The starting design was an 87-residue minibinder set against a flavin reductase-like domain-containing protein. All structures and outcomes here were predicted by a model rather than measured, so real binding may differ.

Target sequence: MDEDAKKTALRMIPYGMYVLTSKSQDGQEVSAATVNWLTQTSFAPPLVAVGVKGDSTAHAHITDTGVFAVNVIGKDQLDTAFTFFKSLEREGDSIGGQAFVAGPETGCALLTNSPAWWECKVVSQLDQGDHTLFLGEVLEAGTRAEDQTILMRDHNLNYGG

Starting binder sequence: MKFKPFSPDQFERARAMLRKVVEKARKQAEEKGNTNLVEFFDEMLDILENNANDYVLEGMKEFLLEYLKDHPAVAEEVEEFADIVDQ

Here is the predicted structure of the unmutated complex.
């Protein structure tokens, strides 16, 4: 396979960025991670697919609990995207210096500065590479502000290959 | 990697280091006419100046180190990234 062609072609995929949140069974541990491999795949039921790195805290949490949440990063919140690029530990009701509340359906963290969020239960998964594809049914969703999701291309970023 | 808060002195050194790296990368992008990448680095510099905290600095450091880890010159990795964006 032509590696340059593969890299060029796969980096044409447009991405938003989101903060994926997850928790331990007892809720003591909280994970928040910036992700871009996310898409809706069904209206009825509402389904979202997310690719999660197999050796991540988020992967372990989602495997153990079967739940996760997704927090939209607004178009002007690039600093939030950087904040959750690395693994962080919760500090009370905050993580990465950002306040959260527990989601009513899953207990996963909902960032209070996020313009929108949704909570999922895992209904299926595929383990075929270095990321697991989790298919989540949306249990609850909310908005806090009218905004647009940050788009990688609007910040001259590409990913993939 | 466990995150630990910076002391005020450590914070300013980390911020100054990141600013220097980003400014160098920006200059190289500018010399090569990559306006898209210049704009991205300007956003990073704005964050460093106006909206940085310990978590943002560590995340930026991790991002930049990921692009630098296999390359002795920053310009080459930045150039590859720029070529993709500039198409």
């Amino acid at each position: 396979m032509d590696e340059d062609a593969k890299k060029t072609a796969l980096r044409m995929i447009p991405y938003g960025m989101y903060v994926l949140t997850s928790k331990s069974q007892d809720g003591q541990e909280v994970s928040a991670a910036t992700v871009n491999w996310l898409t809706q795949t069904s209206f009825a039921p509402p389904l979202v697919a997310v690719g999660v790195k197999g050796d991540s805290t988020a992967h372990a949490h989602i495997t153990d609990t079967g739940v996760f949440a997704v927090n939209v990063i607004g178009k002007d919140q690039l600093d939030t995207a950087f904040t959750f690029f690395k693994s962080l530990e919760r500090e009370g009701d905050s993580i990465g210096g950002q306040a959260f509340v527990a989601g009513p359906e899953t207990g996963c963290a909902l960032l209070t500065n996020s313009p929108a969020w949704w909570e999922c239960k895992v209904v299926s998964q595929l383990d075929q590479g270095d990321h697991t594809l989790f298919l989540g049914e949306v249990l609850e969703a909310g908005t806090r502000a009218e905004d647009q999701t940050i788009l990688m291309r609007d910040h001259n970023l590409n990913y993939g290959g | 990697m466990k995150f630990k808060p910076f002391s005020p002195d450590q914070f300013e050194r980390a911020r100054a280091m990141l600013r220097k790296v980003v400014e160098k990368a920006r200059k190289q992008a500018e010399e090569k006419g990559n306006t898209n990448l210049v704009e991205f680095f300007d956003e990073m510099l704005d964050i460093l100046e106006n909206n940085a905290n310990d978590y943002v600095l560590e995340g930026m450091k991790e991002f930049l180190l990921e692009y630098l880890k296999d390359h002795p010159a920053v310009a080459e990795e930045v150039e590859e990234f720029a070529d993709i964006v500039d198409q």

The binder presented its second and third helices to the target. Its F40, M44, I47, M60 and F63 gathered around F82, an aromatic residue on a target helix. To one side, binder N36 and E43 hydrogen-bonded to target N156 and H155, respectively. To the other, binder F3 and Y55 rested on target loop residue L88. Each design below was made from, and compared with, the template, meaning the best design so far.

The F40N design ranked lower than the start. In helix 2, F40 had lain against target L78, F82, H155 and L157; with asparagine, the model could not place the binder reliably. A small polar amide was probably a poor match for this largely hydrophobic patch.

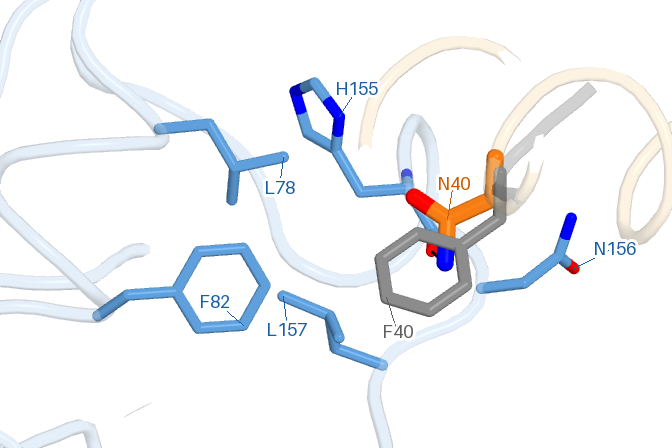
F40N, with the old side chain gray, the new one orange, and target L78, F82, H155, N156 and L157 blue. In every panel, a dashed line is a polar contact in that particular model; the text goes by what most predictions agree on, which may be fewer bonds.

M60W made predicted binding far weaker. The helix 3 methionine had leaned on target F82, and the mutant had no dependable placement. Tryptophan is also hydrophobic, but its rigid rings may not have fitted where a flexible chain did.

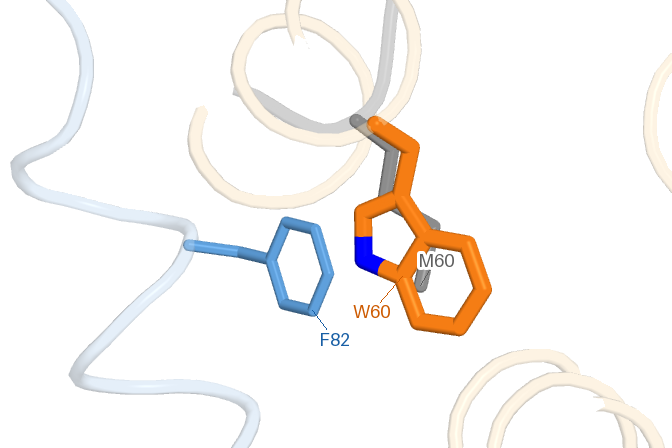
M60W beside target F82.

L37E/N51K ranked higher and became the template. Both sites lay in helix 2. L37 had no lasting target contact, and E37 only grazed target N156. Where N51 had brushed target D79, K51 lay against it and hydrogen-bonded to the backbone of target D76. A long, positive side chain plausibly suited this acidic edge, although neither mutation was tested alone.

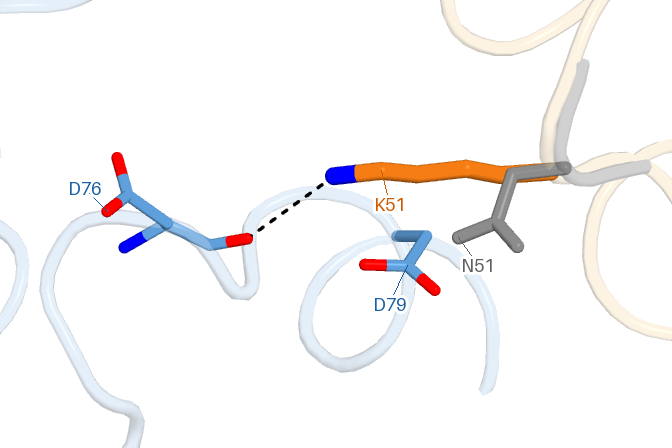
N51K with target D76 and D79.

With V56M/E62P, the design was far less likely to bind, by the model. In helix 3, V56 had lightly touched target D79, F82 and T83, and E62 had skimmed target K86. No convincing complex emerged. Proline may have disrupted the helix, or methionine may have crowded the interface.

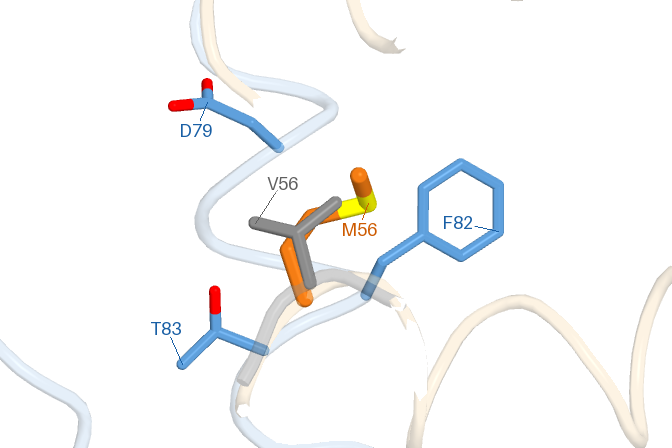
V56M near target D79, F82 and T83.

E58R/G59Y ranked far lower, and its position on the target was uncertain. In helix 3, E58 had formed a salt bridge with target K86, while G59 sat just within reach of target F82 and F85. Arginine could have repelled the lysine, and tyrosine may have found no room in glycine's place.

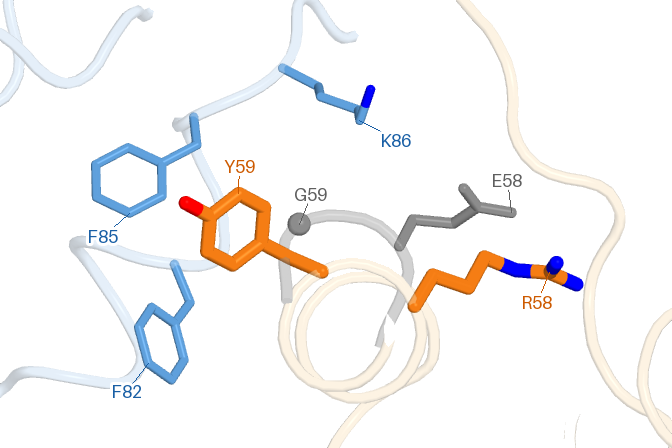
E58R/G59Y with target F82, F85 and K86.

Predicted binding was weaker for Y55F/F63A, both in helix 3. Lacking the hydroxyl, F55 lost the hydrogen bond to target E91; it kept target L88 and G96 and traded G97 for T83. A63 still met target F82 but no longer reached F85 or L157. Either the missing bond or the reduced hydrophobic cover could have been responsible.

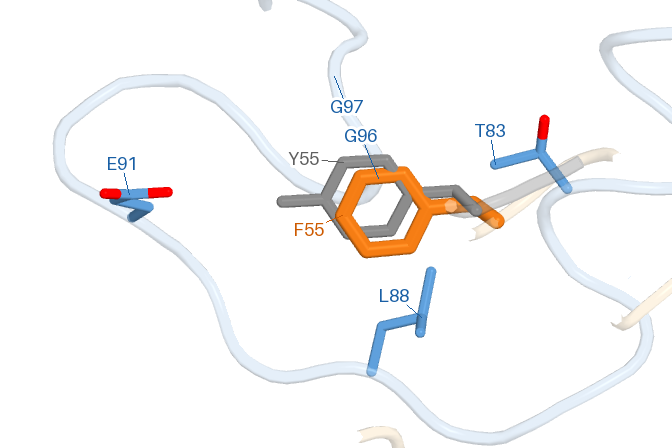
Y55F among target T83, L88, E91, G96 and G97.

I47K/Y67F ranked lower. K47 formed a salt bridge with target D79 and stayed against L78, but gave up isoleucine's contact with target F82. In helix 3, F67 settled against target F85, M152 and Y159, whereas Y67 had only grazed N156. Binder E62 also gained target F85. These additions may not have repaid the cost of putting a charge beside the hydrophobic cluster.

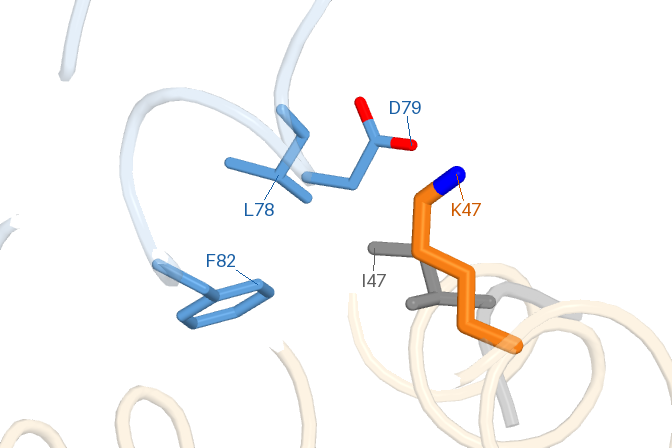
I47K with target L78, D79 and F82.

E79Q left predicted binding about the same and was not kept. This binder position, in helix 4, made no persistent target contact with either side chain, which probably explained why its charge mattered little.

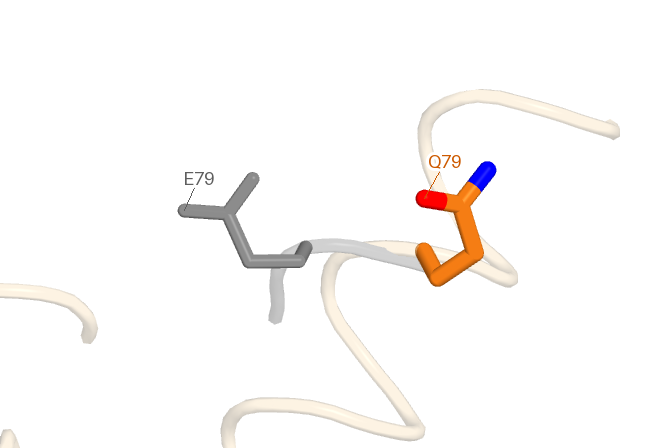
E79Q, with no target residue near enough to draw.

E58S made binding more likely, by the model, and joined the template. Serine stayed against target K86 without the salt bridge. Elsewhere, binder E39 gained a hydrogen bond to target N156, and binder F40 lost target H155. The contacts did not clearly explain the gain, but this salt bridge was evidently dispensable.

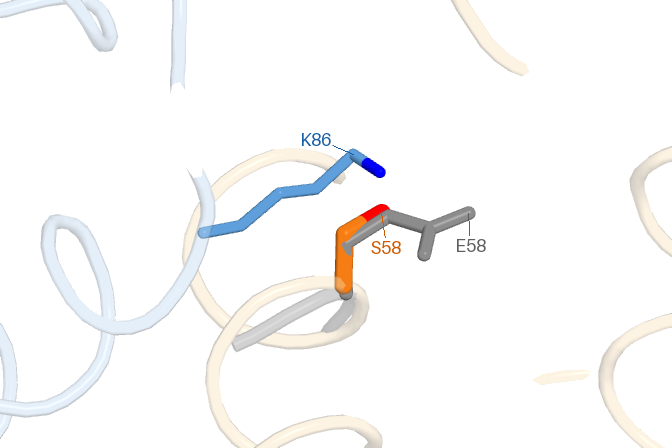
E58S beside target K86.

F40N/I47M ranked far lower. M47 retained isoleucine's partners. N40 hydrogen-bonded to the backbone of target H155 but left target F82 and L157. Binder N36 and E39 lost contacts with target N156, and binder S58 with target K86. Given the earlier F40N result, removing the ring was the likelier cause.

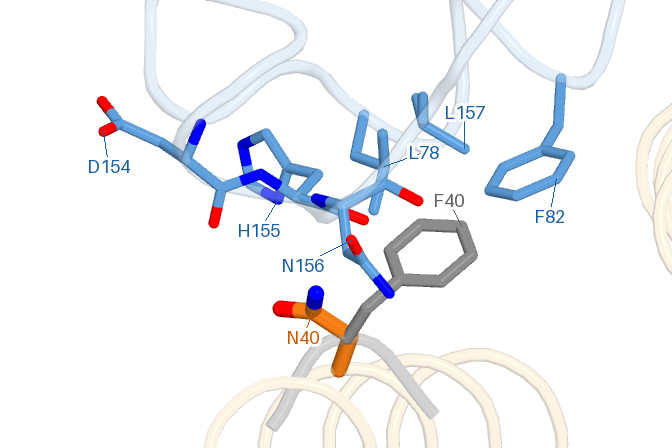
F40N amid target L78, F82, H155, N156 and L157.

For M1Q/M60G, predicted binding was far weaker, and the model found no reliable arrangement. The backbone of M1, in the binder's opening loop, had hydrogen-bonded to target E89. Glycine at binder position 60 probably left a hollow beside target F82, though the two effects could not be separated.

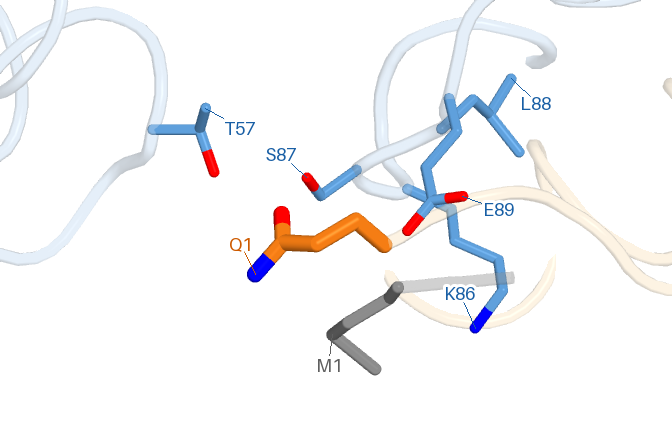
M1Q laid onto the template's pose, near target K86, S87, L88 and E89.

F40L/E43R was less likely to bind, by the model. L40 touched target H155 and L157 but not F82. R43 remained against target H155 without the hydrogen bond and lost target L78. Binder K51 gained a salt bridge with target D79, yet the smaller hydrophobe, the charge reversal or both apparently cost more.

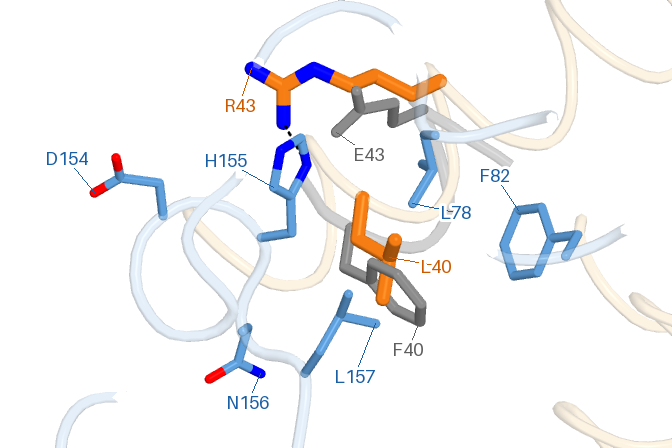
F40L/E43R with target L78, F82, H155 and L157.

K51N/Y55S ranked far lower. N51 still met target D79 but lost the bond to the D76 backbone. S55 kept only target G96, giving up L88, G97 and the hydrogen bond to E91. Both shorter side chains probably lacked the necessary reach.

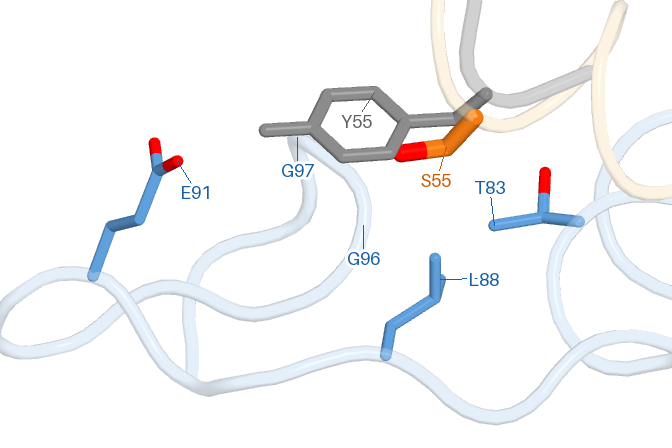
Y55S near target L88, E91, G96 and G97.

M1S ranked about level with the template and was set aside. S1 hydrogen-bonded to target K86, replacing methionine's backbone bond to target E89. Binder F40 and Y55 gained target L78 and T83, respectively, while contacts with target H155 and N156 thinned, so the changes may have cancelled.

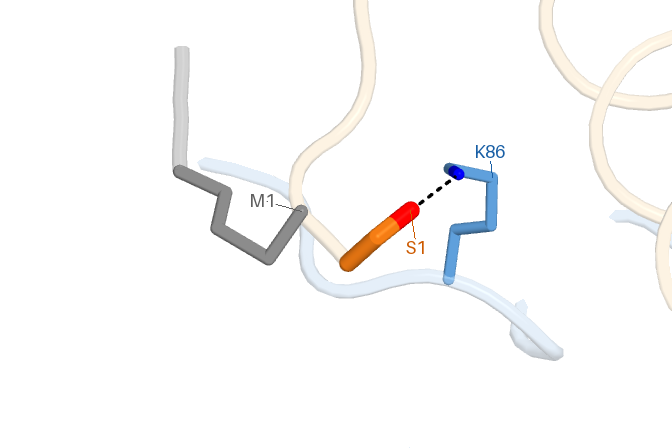
M1S beside target K86, with the old binder laid onto the new pose.

G59Y/F63I made predicted binding far weaker, leaving no trustworthy complex. G59 had lain close to target F82, T83, F85 and K86, and F63 had covered target F82, F85 and L157. Both designs containing G59Y fell sharply, suggesting crowding, but each carried another mutation, here the loss of an aromatic ring.

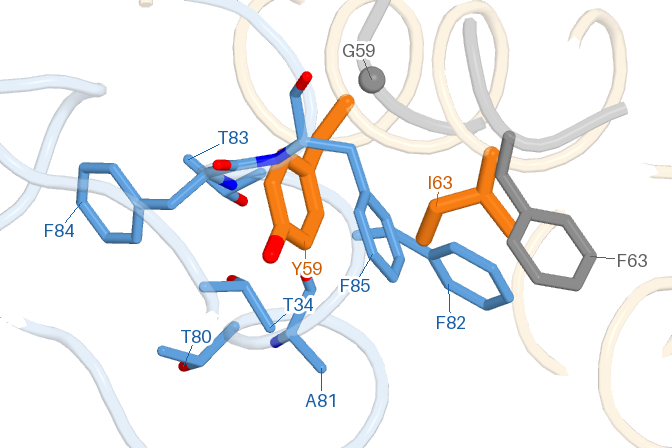
G59Y/F63I laid onto the template's pose, near target F82, T83 and F85.

M1F/Y55T was far less likely to bind, by the model. F1 lost the bond to target E89 and merely brushed K86. T55 retained target L88 but not G96, G97 or E91, and contacts around target N156 rearranged. As with serine, a small residue at binder position 55 seemed unable to span the target loop.

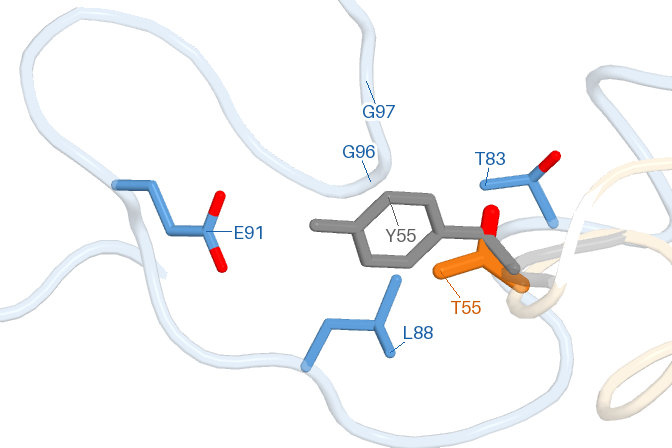
Y55T near target L88, E91, G96 and G97.

M1S/L68S gave stronger predicted binding and became the template. S1 hydrogen-bonded to target K86 through both backbone and side chain. Salt bridges appeared from binder K2 to target E89 and from binder E62 to target K86, although binder K61 brought a like charge near that lysine and binder S58 left it. Position 68, in helix 3, had no steady target contact before or after. Since M1S alone had been neutral, L68S presumably helped indirectly, perhaps together with S1; the contacts did not show how.

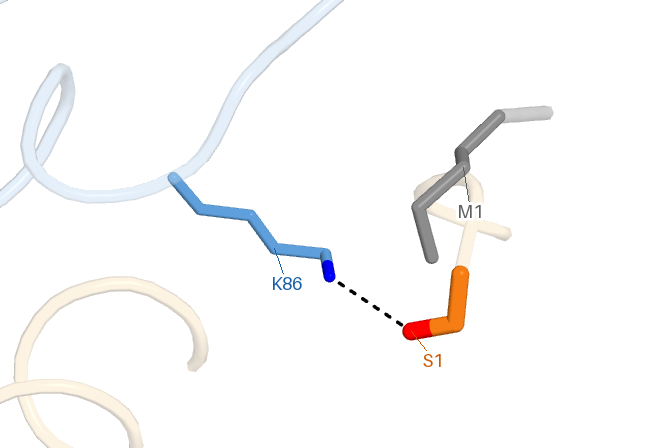
M1S and target K86, with the old binder laid onto the new pose.

S1M/F3H ranked lower. M1 lost serine's bonds to target K86 and only skimmed E89. H3 grazed target E91, whereas F3 had rested on target L88. The salt bridges of binder K2 and E62 also vanished, suggesting that the opening loop had helped support this polar network.

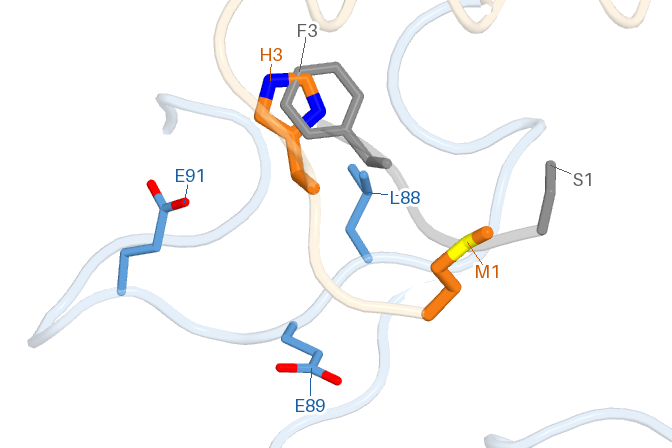
S1M/F3H near target L88, E89 and E91, with the old binder laid onto the new pose.

The best design overall carried M1S/L37E/N51K/E58S/L68S. It ranked far higher than the start, and its interface was predicted with confidence.

Final binder sequence: SKFKPFSPDQFERARAMLRKVVEKARKQAEEKGNTNEVEFFDEMLDILENKANDYVLSGMKEFLLEYSKDHPAVAEEVEEFADIVDQ

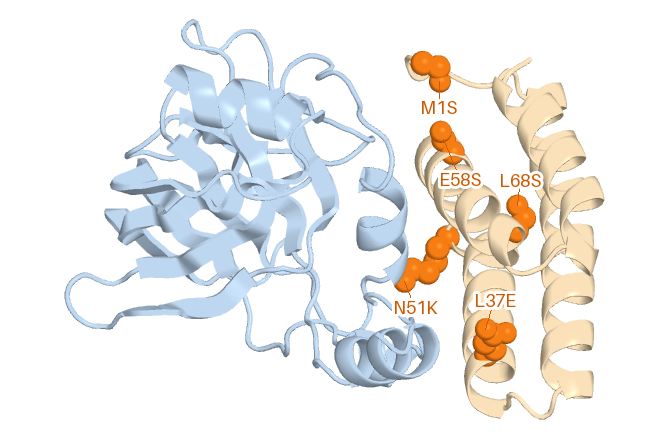
The final complex, with the target pale blue, the binder pale orange, and side chains that differ from the start as orange spheres.

For this target, the predictions favored a closely fitted hydrophobic cluster around its F82: phenylalanine at binder positions 40 and 63, isoleucine at 47, and methionine at 60 and at 44, which was never varied. They also favored tyrosine at binder position 55, with its ring on the target's L88 loop and a hydrogen bond to E91.

Around that centre, the preferred contacts were polar: binder K51 at target D79, binder E43 at target H155, binder N36 at target N156, binder S1 and E62 at target K86, and binder K2 at target E89. Serine at binder positions 58 and 68 was favored for less obvious reasons. The predictions argued against a small polar residue at binder position 40 and tryptophan at 60. With less certainty, because the mutations came in pairs, they also argued against shrinking binder residues 55, 60 or 63, positive charge at 43 or 47, bulk at 59, and proline within helix 3.